# Remodelling a minibinder on a Streptomyces RICIN domain-containing protein

The binder covers a broad, mostly β-strand surface, rich in hydrophobic and aromatic side chains and bordered by loops that carry acidic residues. The target is a RICIN domain-containing protein from unclassified Streptomyces, and the sequence shown may be only one domain of it. The binder is a 70-residue minibinder. Structures and binding outcomes alike were computed by a prediction model, so they are reasonable guesses and not measurements.

Target sequence: MKTHKRWAAVLGALAVGAGLMSGSSTPAVAHDASGPSPPAVVAQQFSLRLAGHPGQVANVRGASTENDAPVIQYDCGTADNELWRFVPKGIGYQIVAKSSGKCLNVRGGVGVGNPLIQYTCTAAGVDNDVWLPVWEPDRP

Starting binder sequence: MRRVLAFRNVREPSRPDPEDADASGERRRRGAPLLPNTVLEPTRVPSDDVSEADAAAEYERLEREADRLA

Here is the predicted structure of the unmutated complex.
Amino acid sequence: MKTHKRWAAVLGALAVGAGLMSGSSTPAVAHDASGPSPPAVVAQQFSLRLAGHPGQVANVRGASTENDAPVIQYDCGTADNELWRFVPKGIGYQIVAKSSGKCLNVRGGVGVGNPLIQYTCTAAGVDNDVWLPVWEPDRP
Amino acid sequence: MRRVLAFRNVREPSRPDPEDADASGERRRRGAPLLPNTVLEPTRVPSDDVSEADAAAEYERLEREADRLA
Repeated sequence: MKTHKRWAAVLGALAVGAGLMSGSSTPAVAHDASGPSPPAVVAQQFSLRLAGHPGQVANVRGASTENDAPVIQYDCGTADNELWRFVPKGIGYQIVAKSSGKCLNVRGGVGVGNPLIQYTCTAAGVDNDVWLPVWEPDRP
Repeated sequence: MRRVLAFRNVREPSRPDPEDADASGERRRRGAPLLPNTVLEPTRVPSDDVSEADAAAEYERLEREADRLA
């Protein structure tokens, strides 16, 4: 009658097992098969030189990767914590540290005395992590 | 007077850096946190991963944006 269907529950386990086997079938990282997305080309890297301070650049202190790490004035070098890239965001750009992937940010919001830090880039951009390219007079 | 390309926060801070009034200002400022009114001039860094043409195009794009905002 119907009794034979009750033990058919053994099939539940096999379905779960099949799902778990997919881990072993992870394709070798098929890097070029993913379609025509833009290559992971490294964006142009820049140092950010301080006007009026020769040989000084913006530097993430201690090469920290943490939020709130200060961005300091430091000797020009080639380390990742002195390299930045520019990502269009809103009306300007987010300025992203190579060392951490975090954004140049005005700590605590835009304010005259608020120091620059790195902080997680906001998805839409906010006033304190968006920057405008402008022309400035060269210092005498 | 020559002009330079720089970055400025979308809300301009009005206060310039005060003169530090110390005897060895540059050395003492080494390690100091930057302030929002710091003029930051982007300078291309040569890289094997980015062609010179791509680097120039990116810098020119920044210049066009600065022109548009001027």

In the starting model, binder strand 1 (residues 3–6) paired with the target strand around Val134 and Glu136. Binder strand 2 (residues 40–44) ran beside target residues 46–50. The loop between them placed Leu34 among Leu50, Val71, Ile72 and Leu116 of the target, and helix 1 reached Phe86, Tyr93 and Trp135. Each mutant below was compared with the reference, meaning the best design so far, which at first was this starting binder.

## 1. p.Val39Asn and p.Ala66Val

If p.Val39Asn and p.Ala66Val were applied together to the binder, binding was predicted to go down. The reference was kept. Val39, in the loop before strand 2, had shared a backbone hydrogen bond with the target's Ala51 and packed against Ala51 and Glu136. Asn39 kept the hydrogen bond and the Glu136 contact but lost the packing on Ala51. On helix 1, Val66 touched the same Pro133, Val134 and Trp135 as Ala66 had. Elsewhere, binder Arg11 lost its salt bridge with Asp127. Polar asparagine may simply suit Ala51 less well than valine, though the pair was not separated.

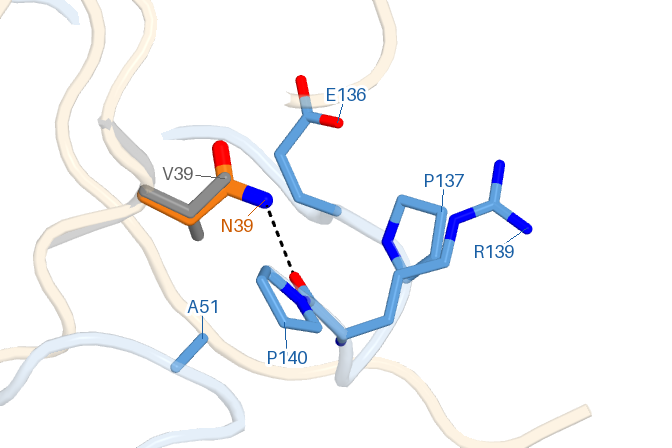
Close-up of p.Val39Asn, with the old side chain in gray, the new one in orange and target residues including Ala51 and Glu136 in blue. In every panel, a dashed line is a polar contact in that particular model; the text counts only contacts that most of the models share.

## 2. p.Leu35Thr

The edit p.Leu35Thr seemed to leave predicted affinity intact, and the reference stayed as it was. Leu35 sat in the loop before strand 2, where its one listed contact was with the target's Gly113. Thr35, smaller and more polar, kept that contact. Glycine has no side chain to bury a leucine against, which may be why the loss of hydrophobic bulk mattered so little.

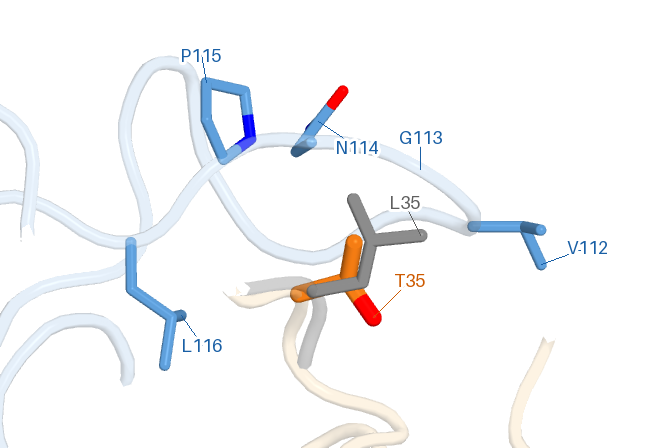
Close-up of p.Leu35Thr beside target residues Gly113, Asn114 and Pro115.

## 3. p.Val4Asn

The edit p.Val4Asn appeared inconsequential for binding in the model, and the reference was not replaced. Val4, in strand 1, had paired backbone to backbone with the target's Glu136 while its side chain rested on Glu136 and Asp138. Asn4 kept the pairing and lost the side-chain packing; nearby, binder Leu5 lost its contact with Pro133. Valine's hydrophobic side chain probably gained little from two acidic neighbours, so giving it up may have cost little.

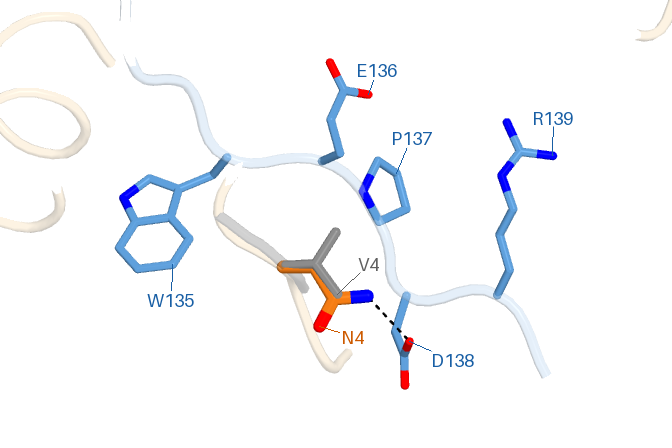
Close-up of p.Val4Asn beside target residues Trp135, Glu136 and Asp138.

## 4. p.Arg11Gln

As a result of p.Arg11Gln, predicted affinity toward the target was neither gained nor lost, and the reference carried on unchanged. Arg11, in the loop after strand 1, had packed on the target's Val110 and Asp127 and formed a salt bridge with Asp127. Gln11 touched the same two residues and replaced the salt bridge with a hydrogen bond to Asp127. The positive charge, although matched to an acidic partner, seemed dispensable here.

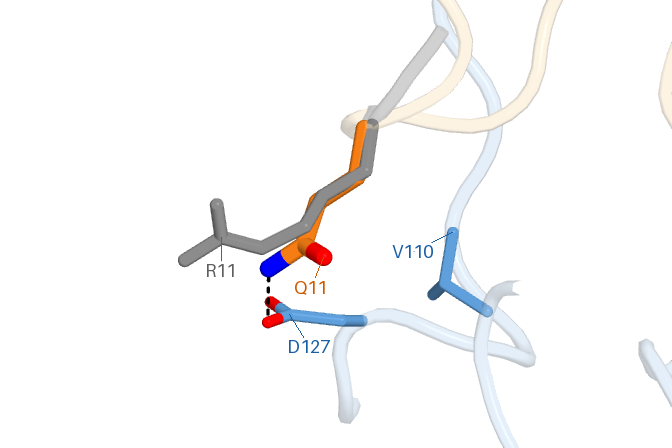
Close-up of p.Arg11Gln beside target residues Val110 and Asp127.

## 5. p.Phe7Ser and p.Val50Asp

This mutant was the binder carrying p.Phe7Ser and p.Val50Asp, which was predicted to underperform the reference by a wide margin. The reference was retained. Phe7, in the loop after strand 1, had sat among Phe86, Tyr93, Ile95, Trp131, Leu132 and Pro133 of the target, while Val50 had touched Val42. With both edits in place, the model no longer settled on a dependable bound arrangement, so no new contacts can be read. Serine is small and polar, a poor match for that hydrophobic, aromatic site, but the charge brought in by Asp50 may have contributed too.

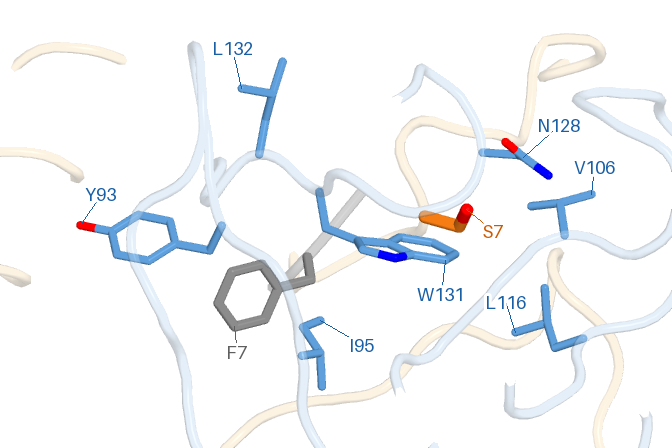
Close-up of p.Phe7Ser, the variant laid onto the earlier design's pose, beside target residues Tyr93, Ile95, Trp131 and Leu132.

## 6. p.Leu5Glu and p.Leu34Phe

If p.Leu5Glu and p.Leu34Phe were applied to the binder, binding was predicted to go down steeply, so the reference remained in place. Leu5, in strand 1, had packed on the target's Pro133 and Trp135. Leu34, in the loop before strand 2, had touched Leu50, Ala58, Val71, Ile72, Gln73 and Leu116, with backbone hydrogen bonds to Val71 and Leu116. The mutant's placement on the target was too uncertain to show what replaced these contacts. A negative charge at a hydrophobic contact is a likely liability, but the share owed to the larger Phe34 is unknown.

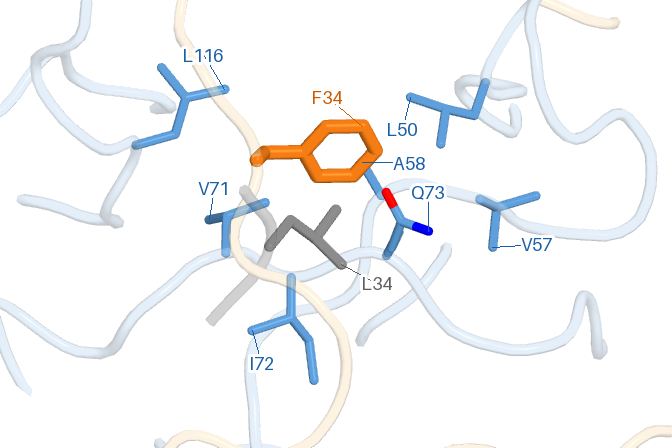
Close-up of p.Leu34Phe beside target residues Leu50, Val71, Ile72 and Leu116.

## 7. p.Arg15Phe and p.Leu62Asn

Together, p.Arg15Phe and p.Leu62Asn seemed to diminish predicted affinity, and the reference was left alone. Arg15 lay in a loop and had no consistent partner on the target. Leu62, on helix 1, had packed against the target's Phe86 and Tyr93. The model could not place either new side chain reliably. Exchanging hydrophobic leucine for polar asparagine beside two aromatic residues is a plausible cause, although Phe15 was never tested alone.

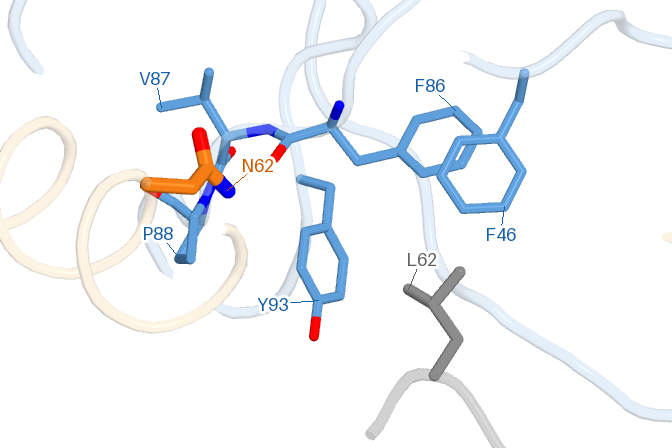
Close-up of p.Leu62Asn, the variant laid onto the earlier design's pose, beside target residues Phe46, Phe86 and Tyr93.

## 8. p.Arg11Ile and p.Thr43Ser

The pair p.Arg11Ile and p.Thr43Ser appeared inconsequential for predicted binding, and the reference did not change. Ile11 still packed on the target's Val110 and Asp127, but without Arg11's salt bridge to Asp127. In strand 2, Ser43 kept the backbone pairing that Thr43 had made with Ser47 and also touched Arg49. Serine and threonine are both small and polar, which may explain the easy exchange at position 43. At position 11, charge again looked unnecessary.

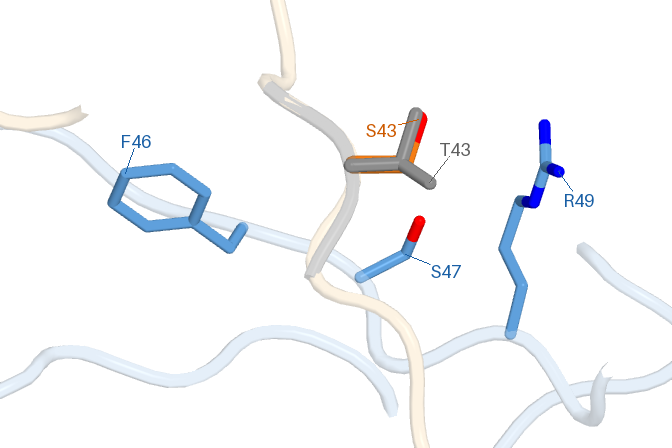
Close-up of p.Thr43Ser beside target residues Phe46, Ser47 and Arg49.

## 9. p.Phe7Trp and p.Arg30Phe

As a result of p.Phe7Trp and p.Arg30Phe, computed affinity was neither gained nor lost, and the reference went forward as before. Trp7 touched the same six target residues as Phe7: Phe86, Tyr93, Ile95, Trp131, Leu132 and Pro133. In the loop before strand 2, Arg30 had made a hydrogen bond to Tyr74 and a salt bridge with Asp75. Phe30 lost both but still packed on the two residues. One large aromatic side chain probably stood in well for another at position 7, though opposing effects from the two edits could also have cancelled.

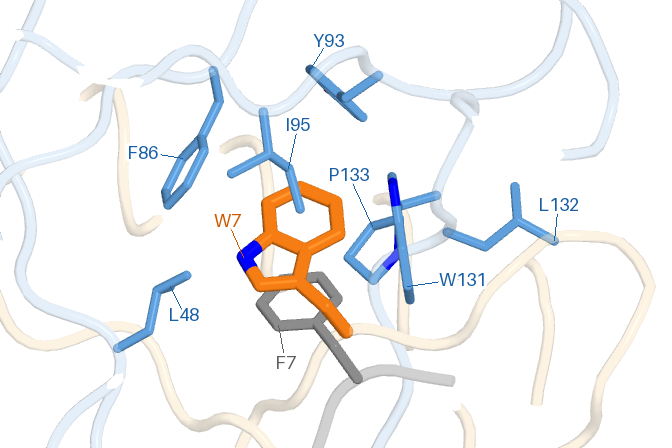
Close-up of p.Phe7Trp beside target residues Phe86, Tyr93, Trp131 and Pro133.

## 10. p.Met1Gln and p.Pro36Ile

This mutant was the binder carrying p.Met1Gln and p.Pro36Ile, which was predicted to outperform the reference in binding the target. It became the new reference. Residue 1, at the start of the chain, had no steady target contact before or after. Pro36, in the loop before strand 2, had packed on the target's Val106, Asn114 and Leu116. Ile36 packed on Val106, Val110 and Gly113 and gained a backbone hydrogen bond with Asn114, while the neighbouring Leu35 reached Pro115. Ile36's hydrophobic side chain suits the two valines, so it is the likelier source of the gain, but the edits were not tested apart.

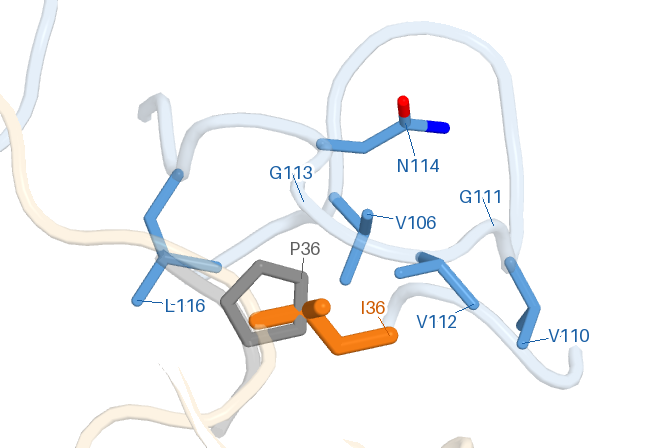
Close-up of p.Pro36Ile beside target residues Val106, Val110, Gly113 and Asn114.

## 11. p.Arg44Pro

If p.Arg44Pro was applied to the binder, binding was predicted to stay flat, and the reference kept its place. Arg44, at the end of strand 2, had packed on the target's Gln44 and Phe46. Pro44 held on to Phe46 and let go of Gln44. Arg44 had made no salt bridge, so its charge was probably contributing little.

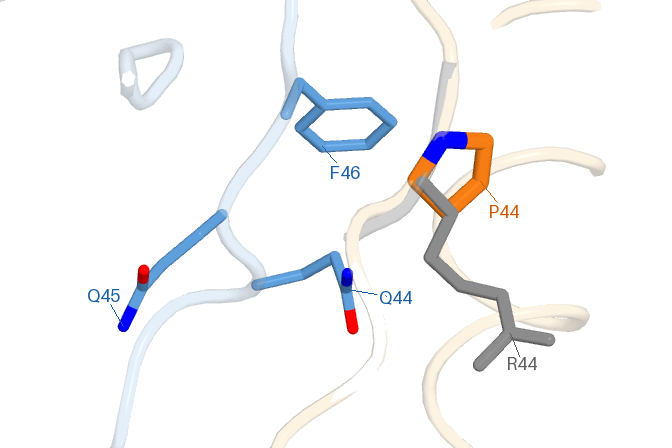
Close-up of p.Arg44Pro beside target residues Gln44 and Phe46.

## 12. p.Arg3Leu and p.Phe7Met

The combination of p.Arg3Leu and p.Phe7Met seemed to enhance predicted affinity, and this mutant became the new reference. In strand 1, Arg3 had packed on the target's Trp135; Leu3 packed on both Trp135 and Pro133. Phe7's aromatic surroundings gave way to a different set for Met7: Val106, Asn128, Asp129 and Trp131. The start of the binder shifted as well. Arg2 left Asp138, losing a salt bridge, and paired through its backbone with Glu136, while Gln1 now reached Trp135. Uncharged, hydrophobic Leu3 may suit Pro133 and Trp135 better than arginine did, but the gain belongs to the pair.

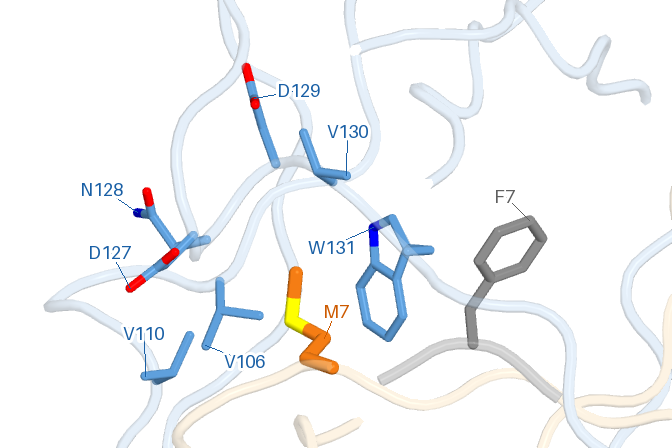
Close-up of p.Phe7Met, the old binder laid onto the new pose, beside target residues Val106, Asn128, Asp129 and Trp131.

## 13. p.Arg11Ala

The edit p.Arg11Ala appeared inconsequential for predicted binding, so the reference was not updated. In this reference, Arg11 no longer met Asp127; it shared backbone hydrogen bonds with the target's Val110 and Val112. Ala11 retained only faint contact with those two valines. Since glutamine, isoleucine and alanine had now all been tolerated here, the side chain's size and charge probably counted for little.

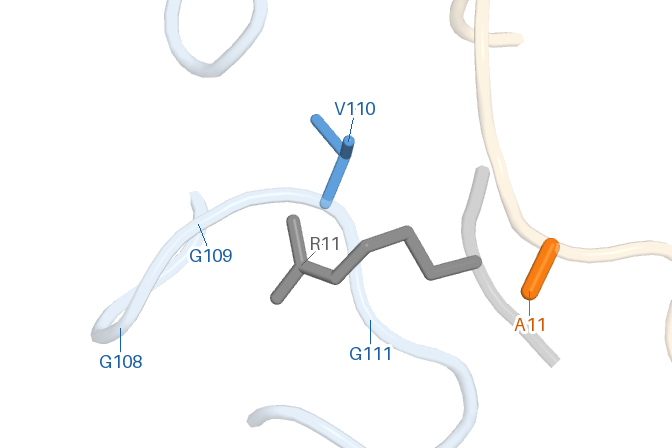
Close-up of p.Arg11Ala beside target residues Gly109, Val110 and Gly111.

## 14. p.Leu5Phe and p.Ala6Val

As a result of p.Leu5Phe and p.Ala6Val, affinity toward the target was predicted to be lost, and the reference stood. Leu5 had packed on the target's Leu48, Phe86 and Ile95. Phe5 left Leu48 but touched Phe86, Tyr93, Ile95, Trp131, Leu132 and Pro133. Val6 kept Ala6's backbone pairing with Leu132 and its contact with Val134. The longer contact list for Phe5 does not explain the decline. Nearby, Asn9 lost its hydrogen bond to Asp127 and Arg11 its backbone bond with Val110, so the added bulk may have disturbed neighbouring contacts.

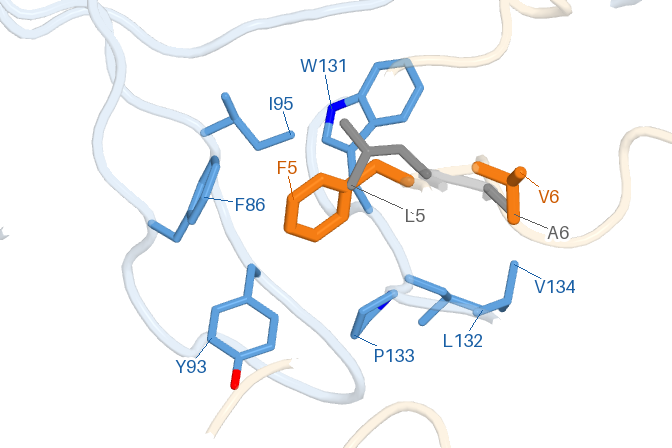
Close-up of p.Leu5Phe and p.Ala6Val beside target residues Phe86, Tyr93, Trp131 and Leu132.

## 15. p.Ala6Tyr and p.Glu41Pro

This mutant was the binder carrying p.Ala6Tyr and p.Glu41Pro, which was predicted to underperform the reference heavily. The reference was kept. Ala6 had paired with the target's Leu132 through its backbone and packed on Val134, and Glu41, in strand 2, had paired with Arg49 in the same backbone-to-backbone way. The model offered no trustworthy position for the altered binder, so the fate of these bonds is unclear. Tyrosine is far larger than alanine and may not fit at position 6, but Pro41 could be equally to blame.

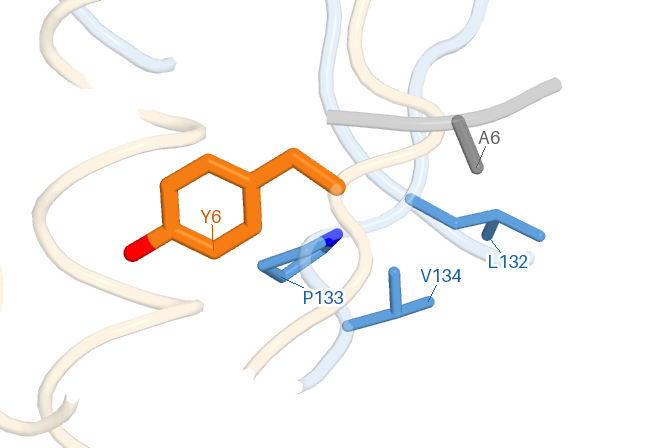
Close-up of p.Ala6Tyr, the variant laid onto the earlier design's pose, beside target residues Leu132, Pro133 and Val134.

## 16. p.Glu58Ala

If p.Glu58Ala was applied to the binder, binding was predicted to go up, and this mutant replaced the reference. Glu58, on helix 1, had packed only on the target's Gln44. Ala58 packed on Ala40, Val41 and Gln44. Along the same helix, Asp54 touched Ala40, while Arg61 contacted Val41 and formed a hydrogen bond to Tyr93. A small, uncharged side chain probably suits Ala40 and Val41 better than glutamate does. As the only edit in this mutant, it can be credited with the predicted gain.

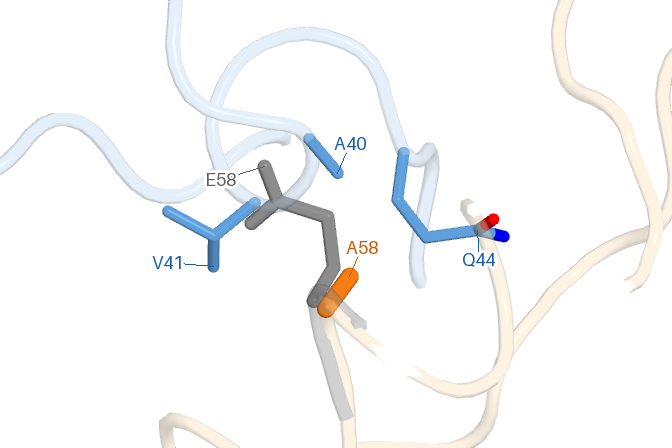
Close-up of p.Glu58Ala, the old binder laid onto the new pose, beside target residues Ala40, Val41 and Gln44.

## The overall best design

The last reference was the overall best, predicted to bind far better than the starting binder. It carried p.Met1Gln, p.Arg3Leu, p.Phe7Met, p.Pro36Ile and p.Glu58Ala.

Final binder sequence: QRLVLAMRNVREPSRPDPEDADASGERRRRGAPLLINTVLEPTRVPSDDVSEADAAAAYERLEREADRLA

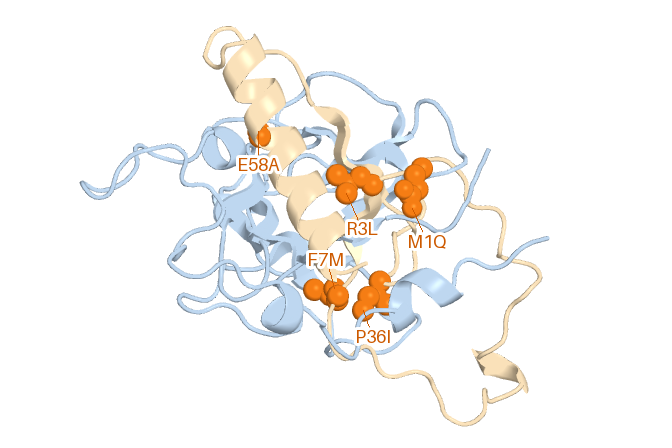
The whole final complex, with the target in pale blue, the binder in pale orange and the side chains that differ from the start as orange spheres.

## What this target wants from a binder

The predictions favored two binder strands paired with the target through their backbones, with hydrophobic side chains filling the space between. In the final model, binder residues 2, 4 and 6 paired with Glu136, Val134 and Leu132, and residues 39, 41 and 43 with Ala51, Arg49 and Ser47.

Leucine was favored at positions 5, 34 and 62, and valine at 39; every replacement tried there came with a loss, though always alongside a second edit. Position 7 appeared to need a sizeable hydrophobic side chain: tryptophan held and methionine came with a gain, whereas serine was part of a collapse. Leu3 and Ile36 also arrived with gains, each in a pair. Position 6 looked best kept small, since both larger residues accompanied losses.

The clearest single lesson was at position 58, where small, uncharged alanine was favored over glutamate beside Ala40 and Val41. Position 11 was tolerant, and single edits at 4, 35 and 44 were neutral, although 4 and 35 were tested only in the starting binder.

The predictions advise against placing charged or small polar residues at the hydrophobic contacts, and against assuming that more contacts, or a salt bridge, will bring tighter binding.